# Nanobody substitutions against a HicB-like antitoxin

A methionine on a β-strand, with acidic residues and a loop nearby, marked the site on the target, a HicB-like antitoxin domain-containing protein from Hyphomicrobiales. All structures and outcomes here came from computational prediction, not measurement, and real binding may differ.

Target sequence: MAGYRIELEPDDDTLMVICPALPEVATFGEDEADARRHAVDAIEEALAARIADGRDLPPFEDGADVVRLPLLTLLKAALYSELRRQGLTRADLVRRLDWKRESVDRLFRLDHASRLDQIEAAMAALGREVDLVVREAA

Starting nanobody (VHH): QWQLVESGGGLVQAGGSLRLSCTASGFTFSNYRLGWYRQTAGNEREWVAFISTSGSGRYADSVKGRFTISRDNAKNTVYLQMNSLKPEDTAVYYCAATERKGGNMSHWGQGTPVTVSS

A model of the two together, with the target as the first chain:
């Protein structure tokens, strides 16, 4: 599971993007490839806004109509969702990792290129390991 | 500055109907896609309907067949006709807008409350 399903609706000479799990997503494309590309950006913006507001993220989805998100985005969203699932705060994570608060906060900024070892350390502090699955592209 | 102002909310009995309006100013209305969203206390805002610049509507499954979105570009107004209302439709309803070639919804109204009593 690596993204969210979208629906494409003709809107004059463009395609309107609808993301049922993230209804604030409302971008467009000139064809399906362009719409899917813009959908990635719009979905990331919606996830970033929810993270900033302390809101839940919808579970990732499977299927042919799913737009795949960048791996770093998936890792950060999963970390955030796990923190919330455990009822923990960023301050709890600061204490477990013995990091500066700013370093923990950057893990939850989707526009920041966090190091993988920091994400892995944060997951381990939550009692979690991340497995890699490589499969044939559909 | 731009403005979106909802109206038409109120108290209605289950099975009844209500028409919401949202009047826009400060942007070229005909170039904007419009939507209606709703929110109940303690829950996240939920998508209800979109309308394209050409007037084509899309609906959430929960309201399909009962609600109709429409627009009147001469009046800078988008409407939500809500029929066969259920207590589950009780929420604050918001209109929202984004430019046809824009990203996510960028303009939001302040909301109009709708209460459906059983």
């Amino acid at each position: 599971m690596a993204g969210y399903r979208i629906e494409l609706e003709p809107d004059d000479d463009t395609l309107m993007v609808i993301c049922p799990a993230l209804p604030e997503v409302a971008t467009f494309g000139e064809d399906e490839a362009d719409a899917r590309r813009h959908a990635v950006d719009a979905i990331e913006e919606a996830l970033a806004a929810r993270i900033a507001d302390g809101r839940d993220l919808p579970p990732f989805e499977d299927g042919a109509d799913v737009v795949r998100l960048p791996l770093l985005t998936l890792l950060k969203a999963a970390l955030y969702s796990e923190l919330r699932r455990q009822g923990l705060t960023r301050a709890d994570l600061v204490r477990r990792l013995d990091w500066k608060r700013e370093s923990v906060d950057r893990l939850f900024r989707l526009d920041h290129a966090s190091r993988l070892d920091q994400i892995e350390a944060a997951m381990a502090a939550l009692g979690r390991e991340v497995d890699l699955v490589v499969r044939e592209a559909a | 500055q731009w403005q979106l102002v909802e109206s038409g909310g109120g108290l209605v009995q289950a099975g009844g109907s209500l028409r919401l309006s949202c009047t826009a100013s400060g942007f070229t209305f005909s170039n904007y896609r419009l939507g209606w969203y709703r929110q109940t206390a303690g829950n996240e805002r939920e998508w209800v309907a979109f309308i394209s610049t050409s007037g084509s509507g899309r609906y959430a499954d929960s309201v399909k067949g009962r609600f109709t979105i429409s627009r009147d570009n001469a009046k800078n107004t988008v409407y939500l006709q809500m029929n066969s209302l259920k207590p589950e439709d009780t929420a604050v309803y918001y209109c929202a807008a984004t430019e046809r070639k824009g990203g996510n919804m960028s303009h939001w109204g302040q909301g109009t409350p709708v209460t459906v009593s059983s």

Residues are numbered sequentially along each chain, not by an antibody scheme. Each trial was made on the current lead, the best design up to that point.

## CDR3 and CDR2 across the site

In trial 1, R58I, N104I and M105I were together predicted to enhance affinity greatly over the starting design. In CDR2, R58 had formed a salt bridge with target E9, whereas I58 lay against target D11 and M16. In CDR3, N104 had hydrogen-bonded to the backbone of target A26 and A42, while I104 packed against target E24, E45 and A46. I105 retained the contact with target A26 and added a backbone hydrogen bond to target E24.

The pose shifted, pairing the backbones of binder G103 and target A26 and giving binder R33 a salt bridge to target D11. Isoleucine may have suited the small hydrophobic surfaces here, including the carbon stems of glutamates, but no single substitution could be credited. All three were carried forward.

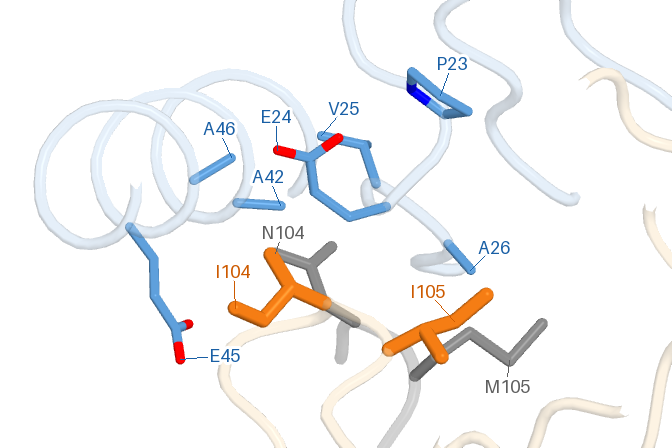
N104I and M105I, with old side chains in gray, new ones in orange, and target residues including E24, A26, E45 and A46 in blue. These views use one predicted model apiece and draw its polar contacts as dashes; the text follows the consensus of the predictions, so the two can differ.

Introducing R33H, S54K and T98M in trial 2 kept predicted affinity about level, and the current lead stood. In CDR1, H33 still touched target F28 but lacked the salt bridge to target D11. In CDR2, K54 lost serine's hydrogen bond to target D12. In CDR3, the longer M98 reached target A26 and F28, perhaps offsetting those polar losses.

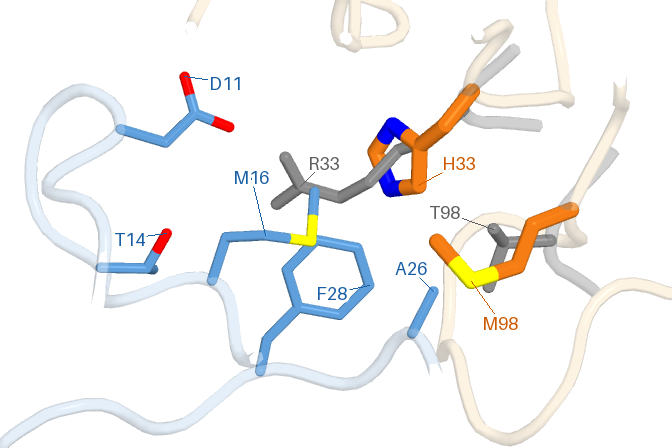
R33H and T98M near target D11, M16, A26 and F28.

## CDR3 at the target's loop and helix

According to the prediction for trial 3, G103S and I104Q made the binder far worse at holding the target. S103 preserved the backbone hydrogen bond to target A26. Q104 also bonded to that backbone and still touched target E45, but gave up isoleucine's packing against target E24 and A46. New polar contacts, including a salt bridge from binder R100 to target D13, apparently could not replace the lost packing or glycine's flexibility.

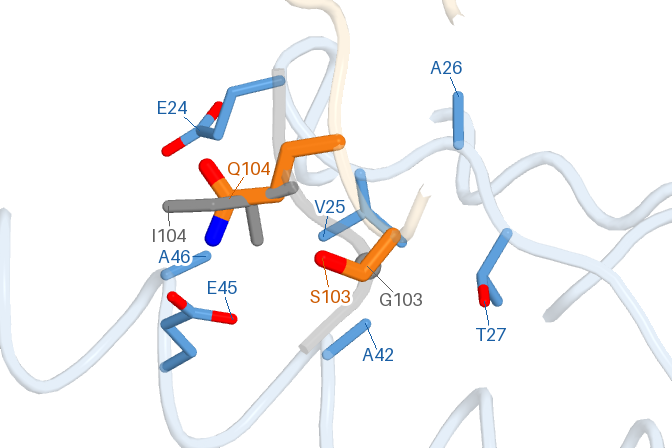
G103S and I104Q beside target E24, A26, E45 and A46.

With S52K and I104H in trial 4, predicted binding got much worse. The binder could not be placed reliably, so its new contacts were unknown. S52 in CDR2 had only grazed target D11 and D12, while I104 had rested on the target's helix. Either a long lysine or a polar ring could have disturbed the fit.

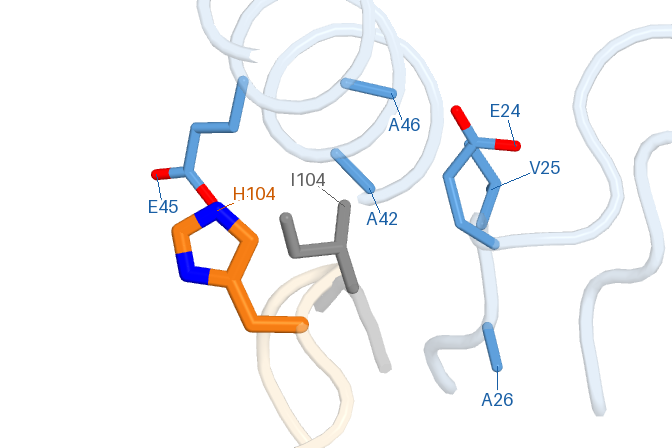
I104H with target E24, A42, E45 and A46.

Trial 5 introduced R33N, G102N and G103V, which were expected to lower binding sharply. The shorter N33 lost arginine's contacts with target D11 and F28, and N102 merely brushed target A26. V103 kept the backbone bond and added packing against target T27, A42 and E45. Losing the CDR1 contacts or two flexible CDR3 glycines may have outweighed that gain.

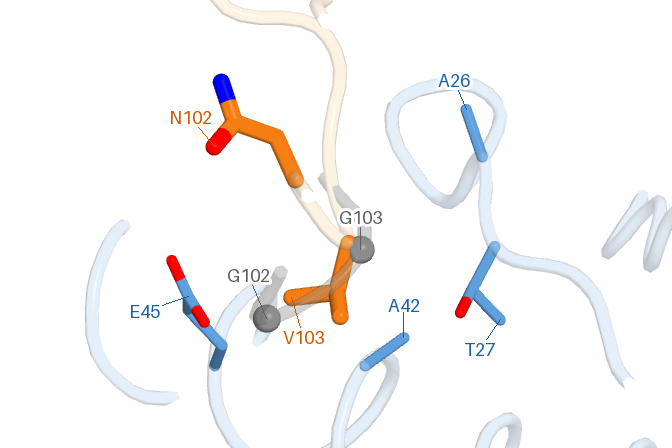
G102N and G103V beside target A26, T27, A42 and E45.

## The aspartate pair and the helix

Trial 6 tested S56A in CDR2: modelled binding held steady, and the current lead was retained. Serine had hydrogen-bonded to target D12, whereas alanine only skimmed target D11 and D12. That bond apparently contributed little, as is common where water can substitute.

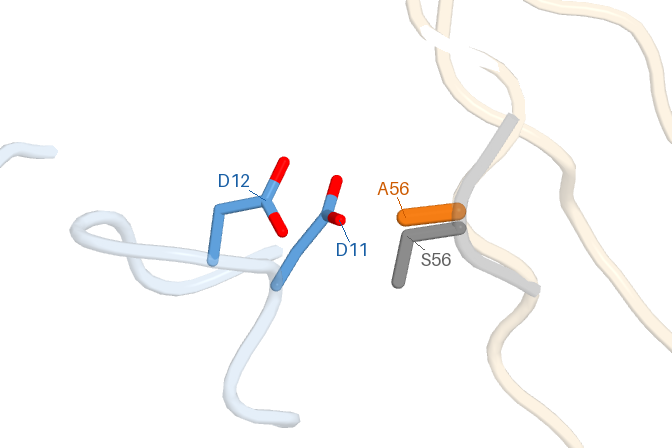
S56A beside target D11 and D12.

In trial 7, S54Q and I104Y were predicted to reduce affinity relative to the current lead. Q54 lost the hydrogen bond to target D12. Y104 still touched target E24 and A46 but traded target E45 for A49, a turn farther along the helix. The ring may have fitted less snugly than isoleucine, though its effect was not isolated.

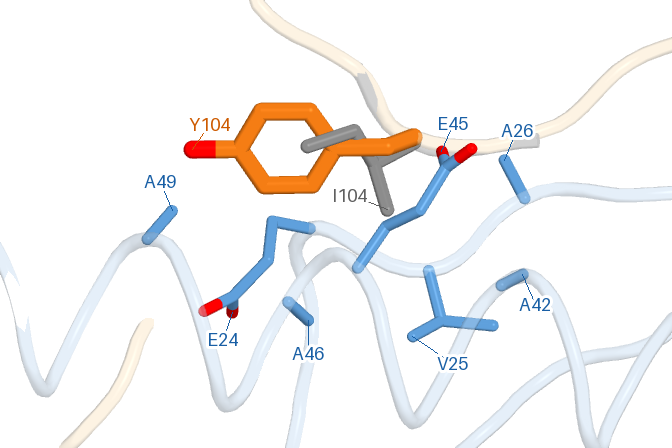
I104Y with target E24, E45, A46 and A49.

Introducing G102S and I104N in trial 8 lowered computed affinity greatly and left no dependable pose. G102 had made no lasting contact, while position 104 reverted to its original asparagine. Removing hydrophobic packing against the target's helix was a plausible cause, as was restricting the glycine's backbone.

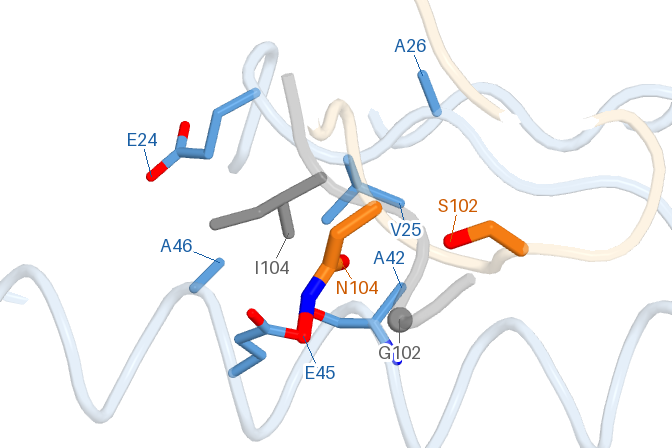
G102S and I104N with target E24, A26, E45 and A46.

By the prediction for trial 9, R33T and S52L weakened the binder's hold. Both new side chains settled against target M16, but arginine's contacts with target D11 and F28 disappeared. Binder T53 gained a hydrogen bond to target D11, while binder W47 left target I18 and binder S54 lost its bond to target D12. Extra packing around the methionine seemed insufficient compensation.

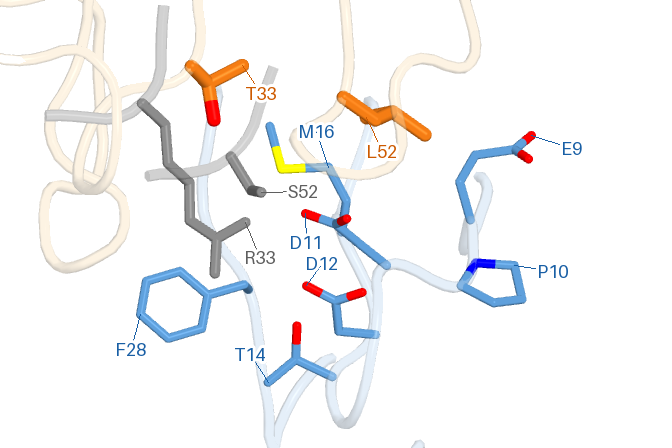
R33T and S52L near target D11, D12, M16 and F28.

When it came to S54F, I58V and I104Y in trial 10, predicted binding fell steeply. The substitutions removed the hydroxyl that had bonded to target D12, shortened a side chain facing target M16, and again put a ring at binder position 104. With the pose uncertain, contacts could not explain the loss.

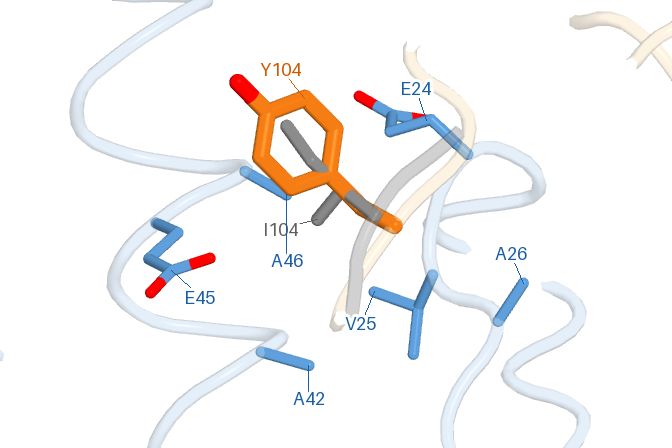
I104Y with target E24, A42, E45 and A46.

## The methionine patch and the flanks of CDR3

Introducing F50W and G102S in trial 11 was expected to lower binding. In CDR2, W50 covered target M16 and A26 just as phenylalanine had, and S102 made only glancing contact with target A26, T27 and E45. The contacts offered no clear explanation.

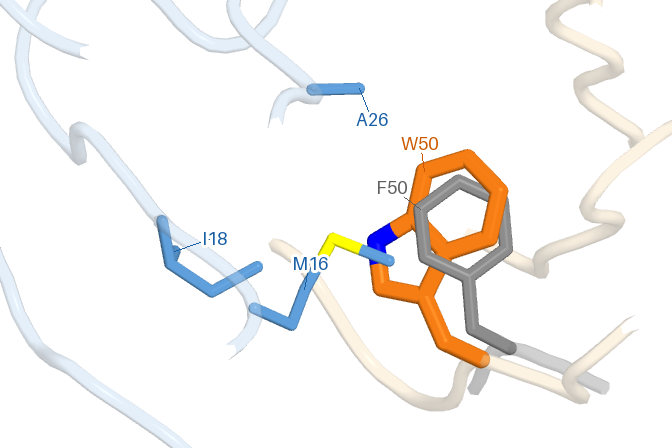
F50W beside target M16, I18 and A26.

Trial 12 combined F50L and G102N: modelled binding deteriorated against the current lead. L50 kept target M16 but no longer reached target A26. N102 scarcely met the target's loop, although binder R100 gained contact with target F28. Phenylalanine's shape may have fitted best, but this trial and the previous one both also replaced G102.

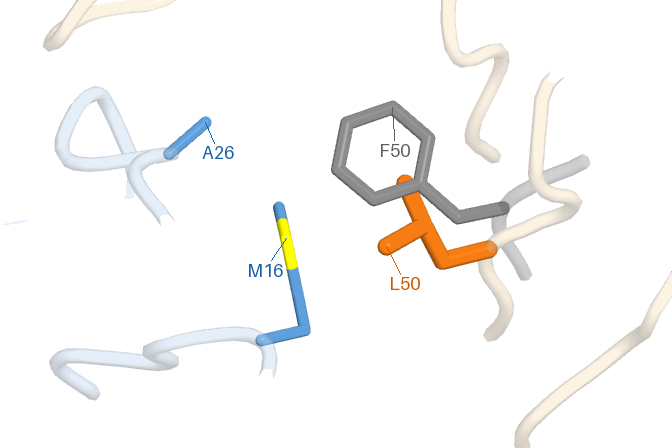
F50L beside target M16 and A26.

In trial 13, G57A and R100G were predicted to enhance affinity over the current lead. Position 57 in CDR2 made no stable target contact before or after. In CDR3, R100 had also lacked one, and G100 only grazed target F28. Direct contacts did not explain the gain, which might have reflected altered loop conformations. Both substitutions were carried forward.

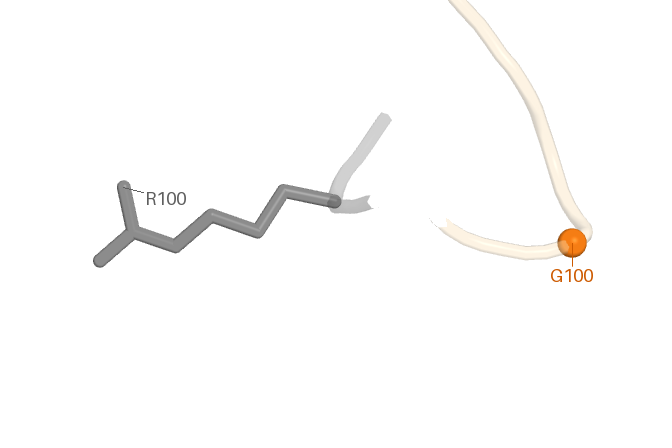
R100G, with the old binder laid onto the new pose and no target residue near enough to draw.

Putting F50I and I58L into the binder in trial 14 lowered its predicted affinity. Both CDR2 residues still touched target M16, but I50 lost target A26 and L58 lost target D11. The hydrogen bond from binder S56 to target D11 also vanished. Since both replacements were hydrophobic, shape probably mattered at this patch.

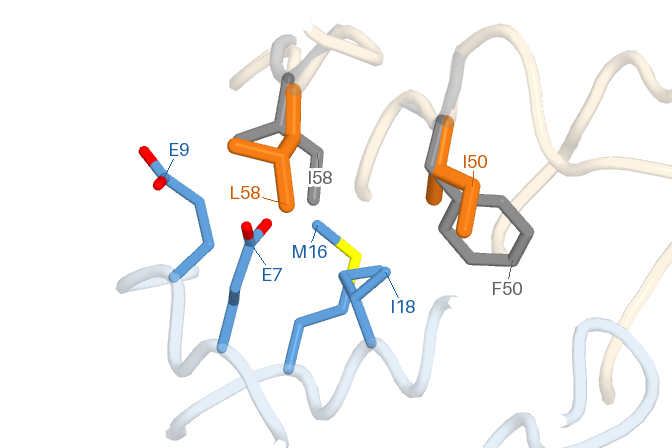
F50I and I58L near target E9, M16 and I18, with the old binder laid onto the new pose.

According to the prediction for trial 15, T98A made the binder better at holding the target. Threonine had lightly touched target A26, and alanine made no persistent contact. Elsewhere, binder R33 gained a hydrogen bond to the backbone of target A26 while losing its salt bridge to target D11. Binder G103 added a backbone bond to target T27, and binder I104 reached target A42. The smaller side chain may have let neighbouring residues settle against the target's loop. T98A was kept.

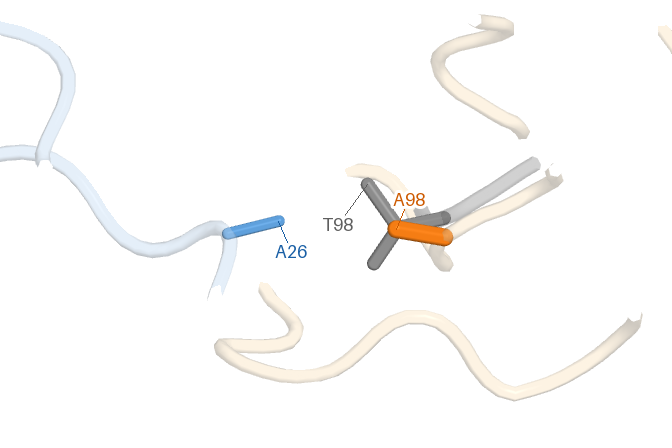
T98A beside target A26.

## The whole interface

The best design carried G57A, R58I, T98A, R100G, N104I and M105I. It was predicted to bind far better than the start, with a confidently modelled interface.

Final sequence: QWQLVESGGGLVQAGGSLRLSCTASGFTFSNYRLGWYRQTAGNEREWVAFISTSGSAIYADSVKGRFTISRDNAKNTVYLQMNSLKPEDTAVYYCAAAEGKGGIISHWGQGTPVTVSS

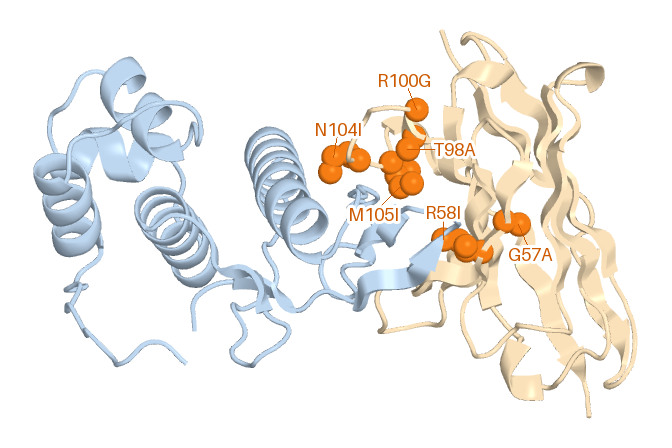
The final complex, with the target in pale blue, the binder in pale orange, and side chains that differ from the start as orange spheres.

The predictions favored a CDR3 that paired its backbone with target E24, A26 and T27 through G103 and I105, and set a branched hydrophobic side chain, I104, against the target's helix. Over target M16 they favored the binder's F50 ring and aliphatic I58, with binder R33 reaching target F28. Framework residues completed the surface, notably binder Y37 on target P23 and binder W47 on target I18. Small residues did well at binder positions 57, 98 and 100, while individual polar bonds to the target's aspartates appeared dispensable.

The predictions disfavored designs with polar or aromatic residues at binder position 104, replacements for F50, or side chains added at G102 and G103. Those substitutions always came with others, so their separate costs remained uncertain.